Designing an antibody against SWAP1

The target is SUPPRESSOR-OF-WHITE-APRICOT/SURP RNA-binding domain containing protein 1 (SWAP1) from Arabidopsis thaliana.

Target sequence: LPADVAMELNGVLGNLNGTKESIKSAKIWFMQRSPFAPALAEALRDRVFAMDDSDRQMHIVYLANDILFDSLQRRTNLHEFDNEALAFRPILGSMLGRIYHFPQNKEENQSRLEKILQFWASKEVFDQDTISSLEKEMKSGP

Starting antibody Fv, with heavy (HC) and light (LC) chains each numbered sequentially: VH: QVQLQESGPGLVKPSQTLSLTCTVSGYSFTDYYIHWVRQAPGQGLEWMGSINPSGGSTSYNQKFKDRLTISKDTSKNQVVLTMTNMDPVDTATYYCARDLWFGELYFDYWGHGTLVTVSS VL: DIVMTQTPLSLPVTPGEPASISCRASQSVSSYLAWYQQKPGQAPRLLIYDASNRATGIPPRFSGSGYGTDFTLTINNIESEDAAYYFCQQYDNWPYTFGEGTKVEIK

Predicted complex (target, then binder):
Amino acid sequence: LPADVAMELNGVLGNLNGTKESIKSAKIWFMQRSPFAPALAEALRDRVFAMDDSDRQMHIVYLANDILFDSLQRRTNLHEFDNEALAFRPILGSMLGRIYHFPQNKEENQSRLEKILQFWASKEVFDQDTISSLEKEMKSGP
Amino acid sequence: QVQLQESGPGLVKPSQTLSLTCTVSGYSFTDYYIHWVRQAPGQGLEWMGSINPSGGSTSYNQKFKDRLTISKDTSKNQVVLTMTNMDPVDTATYYCARDLWFGELYFDYWGHGTLVTVSS
Amino acid sequence: DIVMTQTPLSLPVTPGEPASISCRASQSVSSYLAWYQQKPGQAPRLLIYDASNRATGIPPRFSGSGYGTDFTLTINNIESEDAAYYFCQQYDNWPYTFGEGTKVEIK
Repeated sequence: LPADVAMELNGVLGNLNGTKESIKSAKIWFMQRSPFAPALAEALRDRVFAMDDSDRQMHIVYLANDILFDSLQRRTNLHEFDNEALAFRPILGSMLGRIYHFPQNKEENQSRLEKILQFWASKEVFDQDTISSLEKEMKSGP
Repeated sequence: QVQLQESGPGLVKPSQTLSLTCTVSGYSFTDYYIHWVRQAPGQGLEWMGSINPSGGSTSYNQKFKDRLTISKDTSKNQVVLTMTNMDPVDTATYYCARDLWFGELYFDYWGHGTLVTVSS
Repeated sequence: DIVMTQTPLSLPVTPGEPASISCRASQSVSSYLAWYQQKPGQAPRLLIYDASNRATGIPPRFSGSGYGTDFTLTINNIESEDAAYYFCQQYDNWPYTFGEGTKVEIK
């Protein structure tokens, strides 16, 4: 991950909060750097592990959701995952697991994470086998 | 079933502070942003601001930024609008409406609205 | 702020015939546009989201179209119960803004 992109990411995440406009701004920035999507997705997962505030952890989930939905709308091959879906798949299980087992707001966040996995299934962001695998990874913990 | 209900005073004097409450039921309080939208008599709708009830993050229309506060009470499933220095031009029906945190940014359920008249 | 302009502001209609309402944005909002129906003394009701998707429970005679700056709500086969106030809302950018509304009346 180039140093300038990494520095920009720190600024973007510093401005990220629970409002939809801040999440949309971060998503726009991310999508403009689509070639770096795998490294950026890993950086988002690493940031979730470093956070000790589940509200801020959930803001990263809001961002991931907004990115995945945007990339789904741009998907040109319905039988293959788009670039951002492929970038997020390997890190989502551990990212969600960190939050799922985090003690702050645990029951509320567990319910919300289970709902977002079903939302992704219903919108075909990922196929059902992938969703089942993510759910198993999430519930097993990091 | 999903319900949103606005409550508060119907009459406020100029320069006073308005406090309106949106009480919700029939769904998990923290799953939906709550927005306030007002409609002056004979006029269109105006978005005022919103709150994420998970964590309390707020967003305000810049027009109201200096006088508007939106807050929440999770134990009561309530969101509160507070607006200072009311003026007769603020006479309107005030609605609360919800949108899903992981969904689209449109309002699937609205309250029935409460009329607030600002007059001496 | 993104200005949403609706035309017409008043629309007399005859039952059984189609009607169309236009909504124009001052800049592109992509597909981030919703349509609402509001009957007197009632809460607004979501009809269309993402420009063209019907909300749950909305009859197929309601349809939406458009992308970018120009959007249309079409009501085919107008029924007397469709007399109401209709407005669009953009949700592409902050603050969210609404059209001024169109009053649909049965002739």

Every structure, gain, loss and tie described here is computed rather than measured.

In the first trial, the substitutions HC D99E, W101Y and L105Y in CDR-H3 are predicted to strongly disfavor binding. HC E99 keeps the salt bridge to target K20, and HC Y105 adds a hydrogen bond to target D66. But where the tryptophan lies against target M58, Y62, R112 and I116, the smaller tyrosine misses M58 and I116, a possible cost in hydrophobic contact. The starting design remains the incumbent, the best so far.

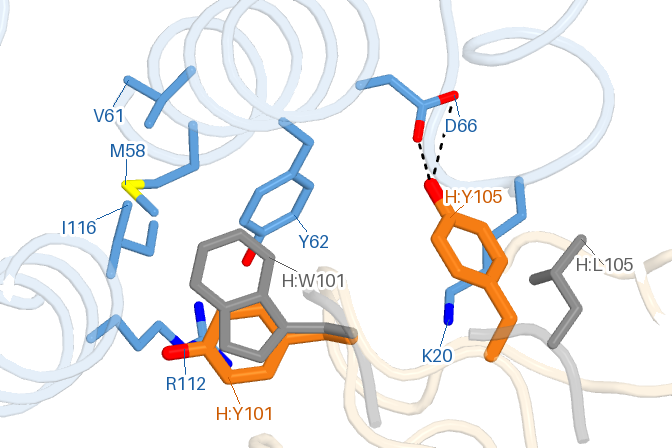
HC W101Y and L105Y with target K20, Y62 and D66, showing old side chains in gray, new ones in orange and target residues in blue. In every panel, a dashed line is a polar contact in that particular model; the text counts only contacts that most of the models share.

If HC Y33W, W101Y and L105Y go ahead, the incumbent is expected to remain much the better binder. HC W33 in CDR-H1 rests against target T19 and K20 but loses the tyrosine's hydrogen bond to the target G18 backbone. HC Y101 retains only target Y62.

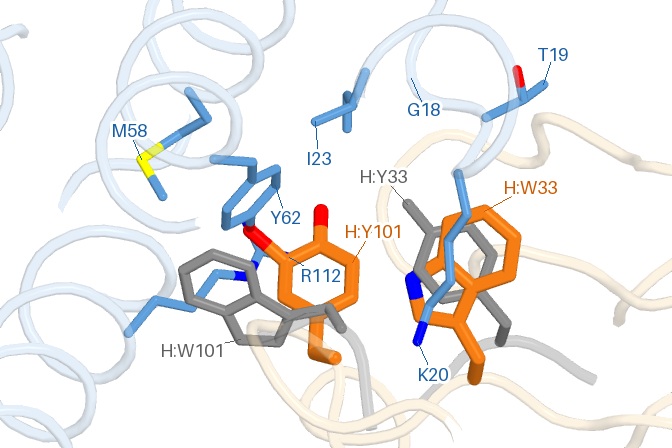
HC W101Y and Y33W with target G18, T19, K20 and Y62.

The next change is HC W101Y, G103S and L105Y, and the predicted hold is far looser. HC S103 reaches target F119, which the glycine did not, and HC Y101 hydrogen-bonds to the target R112 backbone. Neither appears to offset the losses, which again include the tryptophan's contacts with target M58 and I116.

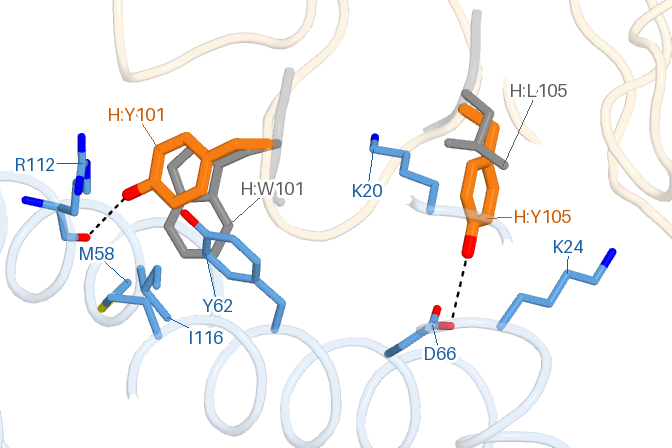
HC W101Y and L105Y with target M58, D66, R112 and I116.

What HC W101H and L105Y do to predicted binding is weaken it. The compact, polar histidine hydrogen-bonds to target Y62 but gives up the tryptophan's other partners, while HC T30 lets go of target E108.

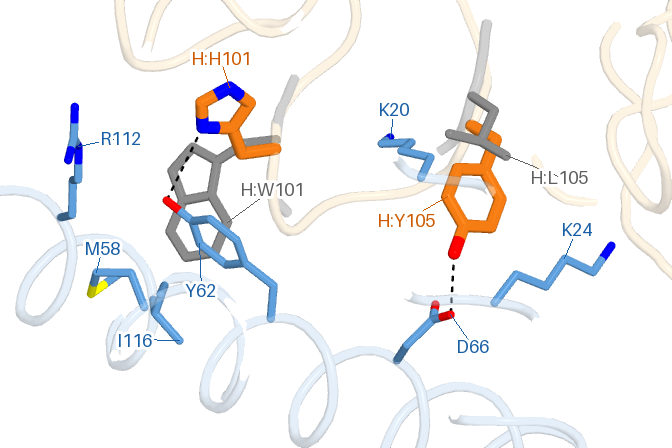
HC W101H and L105Y with target K20, Y62 and D66.

Together, HC W101Y, E104P and L105Y are computed to heavily disfavor binding. Where the glutamate only grazed target K20, the proline bonds to it through its backbone and leans on target F119. However, HC Y101 holds only target Y62, and HC S57 loses its bond to the target G18 backbone.

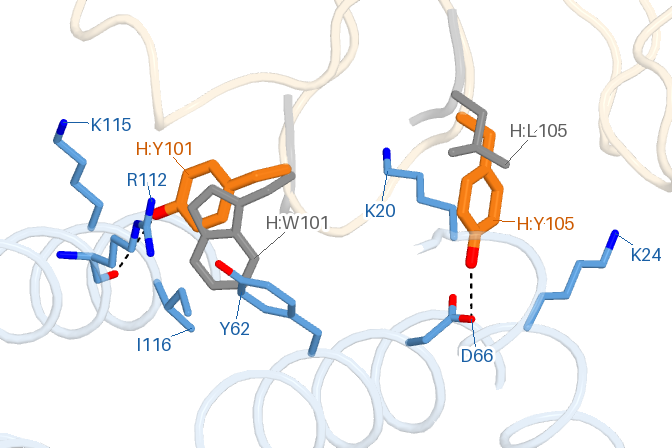
HC W101Y and L105Y with target K20, Y62, D66 and I116.

With HC S57D, W101Y, E104Q and L105Y, the incumbent is predicted to be slightly outperformed. HC D57 in CDR-H2 keeps the bond to target G18 and extends to N17. Neutral HC Q104 gains a backbone hydrogen bond to target K20, and HC Y105 bonds to target D66. This time HC Y101 retains target I116 alongside Y62 and R112. The same tyrosines appear in much poorer designs, so their value seems to depend on the accompanying substitutions. All four carry forward.

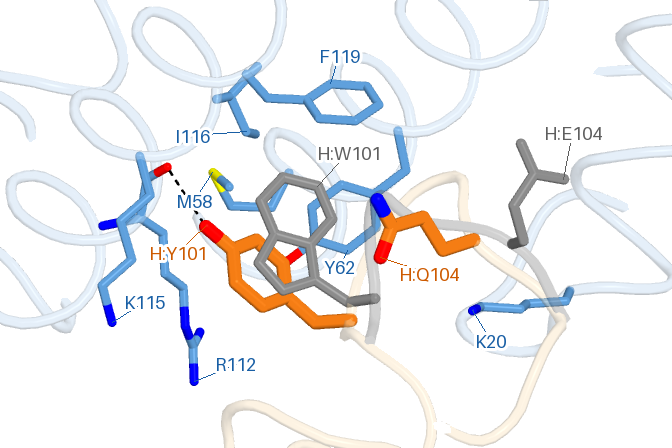
HC W101Y and E104Q with target K20, Y62, R112 and I116.

The next trial combines HC N52Q and S54R with LC D92E and W94F, and the modelled hold is tighter. HC S54 only brushed the target, whereas the long, positive arginine forms salt bridges with target D55 and E108 and a hydrogen bond to N109, despite the target's positive R112 nearby. That is a plausible source of the gain, though it is not tested alone. HC Q52 loses the hydrogen bond to target G18, LC E92 loses the salt bridge to target K24, and LC F94 covers target K20, E21 and K24 as the tryptophan did. This becomes the incumbent.

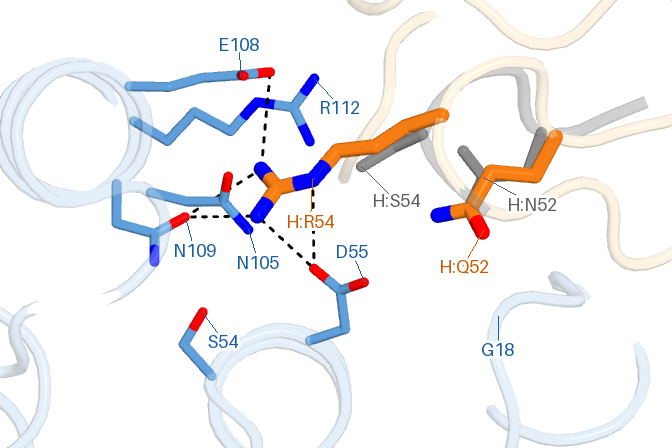
HC S54R and N52Q with target G18, D55, E108 and N109.

On its own, HC D99E weakens predicted binding. Either acid pairs with target K20, so the local contacts do not explain the drop. The extra methylene may shift the fit elsewhere, since HC R54 loses its salt bridge to target E108.

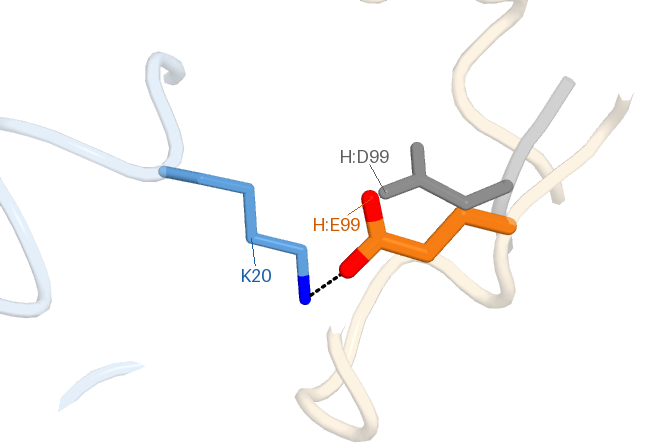
HC D99E with target K20.

HC Q52N and D57T with LC E92D probably disfavor binding, according to the prediction. HC N52 recovers its hydrogen bond to the target G18 backbone. The branched HC T57 bonds to the target N17 backbone but gives up the aspartate's close fit against N17 and G18, and LC D92 only skims target K24.

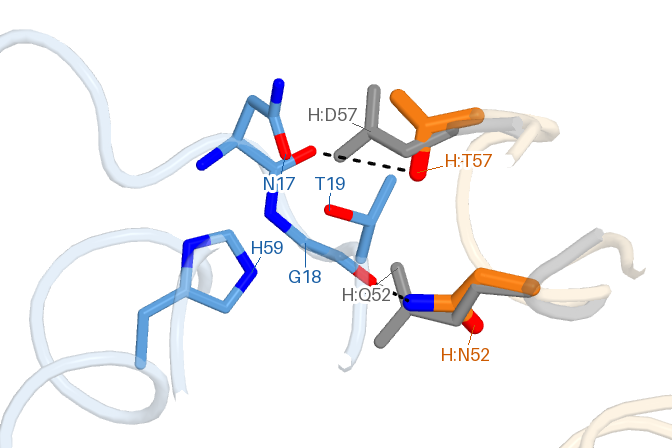
HC D57T and Q52N with target N17, G18 and T19.

If HC Q52N and D57Q go ahead, the incumbent is expected to be outperformed. HC N52 again bonds to target G18, while HC Q57 loses the aspartate's hydrogen bond but stays nestled against target N17 and G18. This suggests that the asparagine was not the previous trial's problem. Both substitutions carry forward.

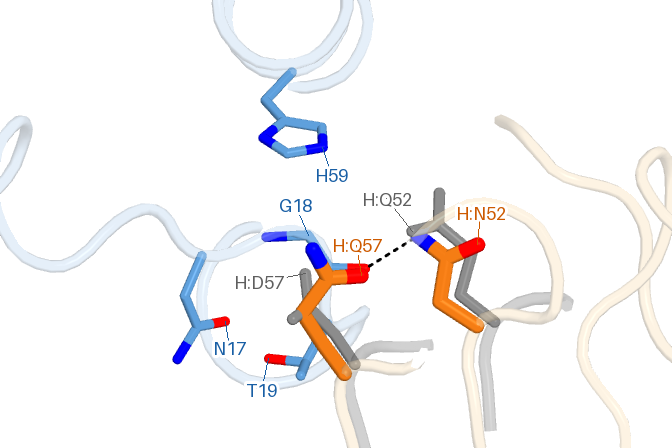
HC D57Q and Q52N with target N17, G18 and T19.

Next come HC S28D and Y101F with LC S30D, and the predicted hold is slightly looser. HC D28 makes no lasting contact. Lacking the hydroxyl, HC F101 trades the bond to the target R112 backbone for contact with K115 and I116. LC D30, at a previously unengaged position, pairs with target R74 but approaches target D70, where repulsion may outweigh the gain.

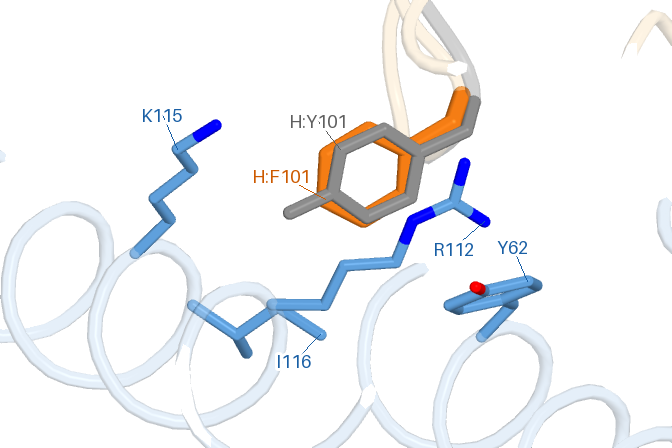
HC Y101F with target Y62, R112, K115 and I116.

What HC N52H and Q104E plus LC E92D do to computed binding is weaken it greatly. HC H52 still bonds to target G18, HC E104 keeps its backbone bond to target K20 and adds contact with F119, and LC D92 gains a backbone bond to target K24. These contacts do not account for so large a fall.

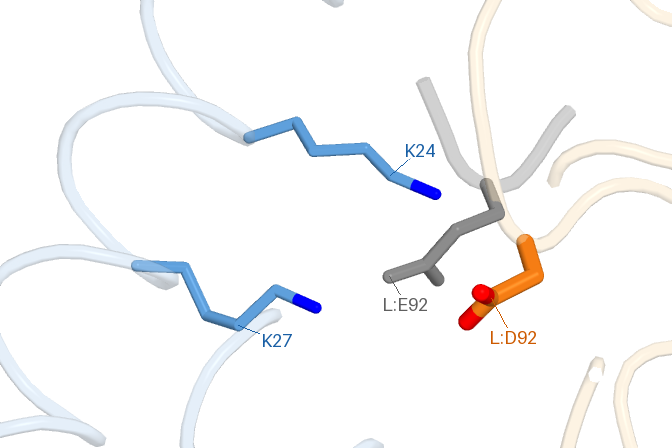
LC E92D with target K24 and K27.

HC S28D and Y101F with LC E92D have a roughly neutral predicted influence on binding. HC D28 again finds no steady partner, HC F101 exchanges a hydrogen bond for contact with target K115, and either acid at LC position 92 only grazes the target. The tie points toward LC S30D as the cause of the earlier slight loss, without isolating it.

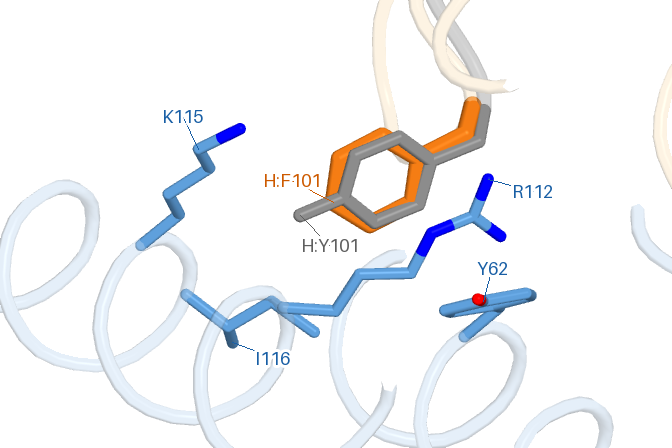
HC Y101F with target Y62, R112 and K115.

Should HC R54K, Y101D and G103Y go ahead, the incumbent is predicted to stay far ahead. The lysine keeps the arginine's salt bridges but loses target N105 and N109. HC D101 pairs with target R112, yet replaces an aromatic ring with a charge at a partly hydrophobic site. HC Y103 reaches target F69 and F119 but sacrifices glycine's flexibility. Any of these could contribute.

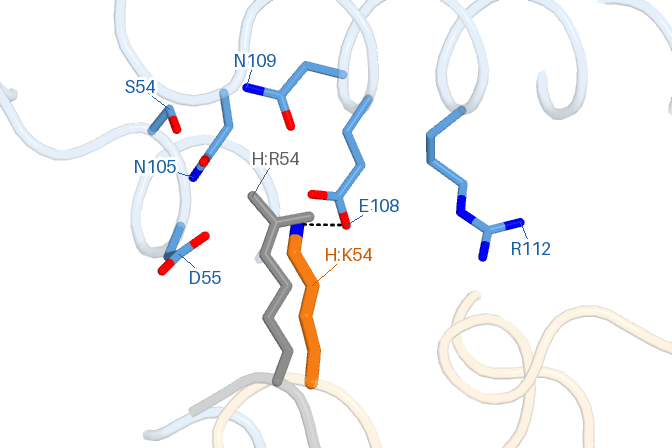
HC R54K with target D55, N105, E108 and N109.

When the change is HC Y101F with LC E92D, the modelled hold is about the same. HC F101 stays against target Y62 and R112 and adds K115, while LC D92 remains peripheral. The ring at HC position 101 seems to matter more than its hydroxyl, and the incumbent stays.

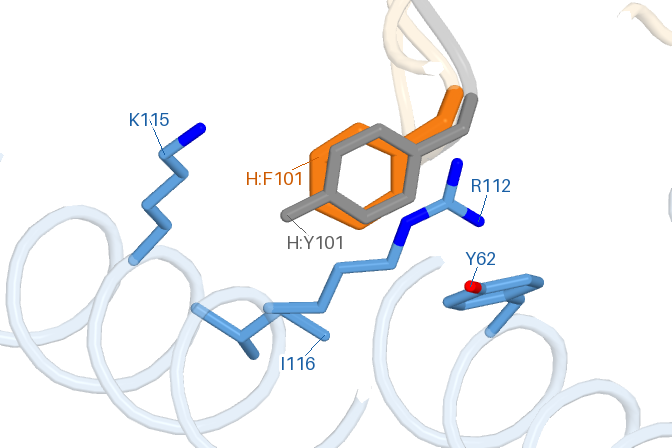
HC Y101F with target Y62, R112, K115 and I116.

The best design overall comes from the tenth trial and is predicted to bind far better than the start, with a confidently modelled interface. It carries HC S54R, S57Q, W101Y, E104Q and L105Y, plus LC D92E and W94F.

Final sequence: VH: QVQLQESGPGLVKPSQTLSLTCTVSGYSFTDYYIHWVRQAPGQGLEWMGSINPRGGQTSYNQKFKDRLTISKDTSKNQVVLTMTNMDPVDTATYYCARDLYFGQYYFDYWGHGTLVTVSS VL: DIVMTQTPLSLPVTPGEPASISCRASQSVSSYLAWYQQKPGQAPRLLIYDASNRATGIPPRFSGSGYGTDFTLTINNIESEDAAYYFCQQYENFPYTFGEGTKVEIK

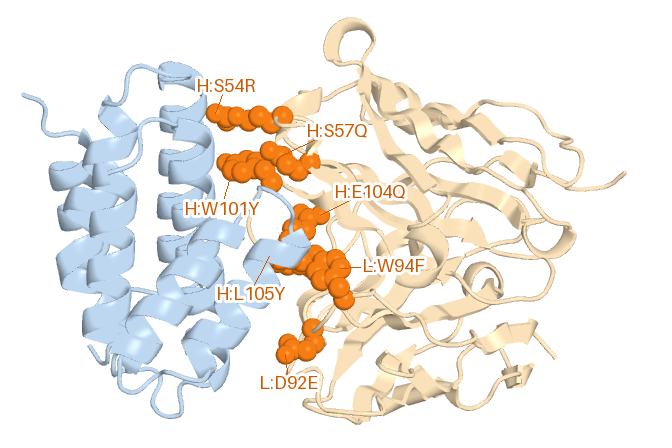
The final complex, with the target in pale blue, the binder in pale orange and side chains that differ from the start as orange spheres.

Against SWAP1, the predictions favor an aromatic CDR-H3: tyrosine or phenylalanine at HC position 101 against target Y62 and R112, HC F102 against target I116 and F119, and HC Y105 reaching target D66. Target K20 is best met by the short acid HC D99, with HC Y33, LC F94 and the backbone of neutral HC Q104 around it. In CDR-H2, the favored combination places arginine at HC position 54 by acidic target D55 and E108, and the amides HC N52 and Q57 along the target's N17–G18 loop.

The predictions argue directly against lengthening HC D99. Less certainly, because these came with other substitutions, they discourage histidine or aspartate at HC position 101, replacing HC Y33 or G103, histidine at HC position 52, and an acid at LC position 30 beside target D70.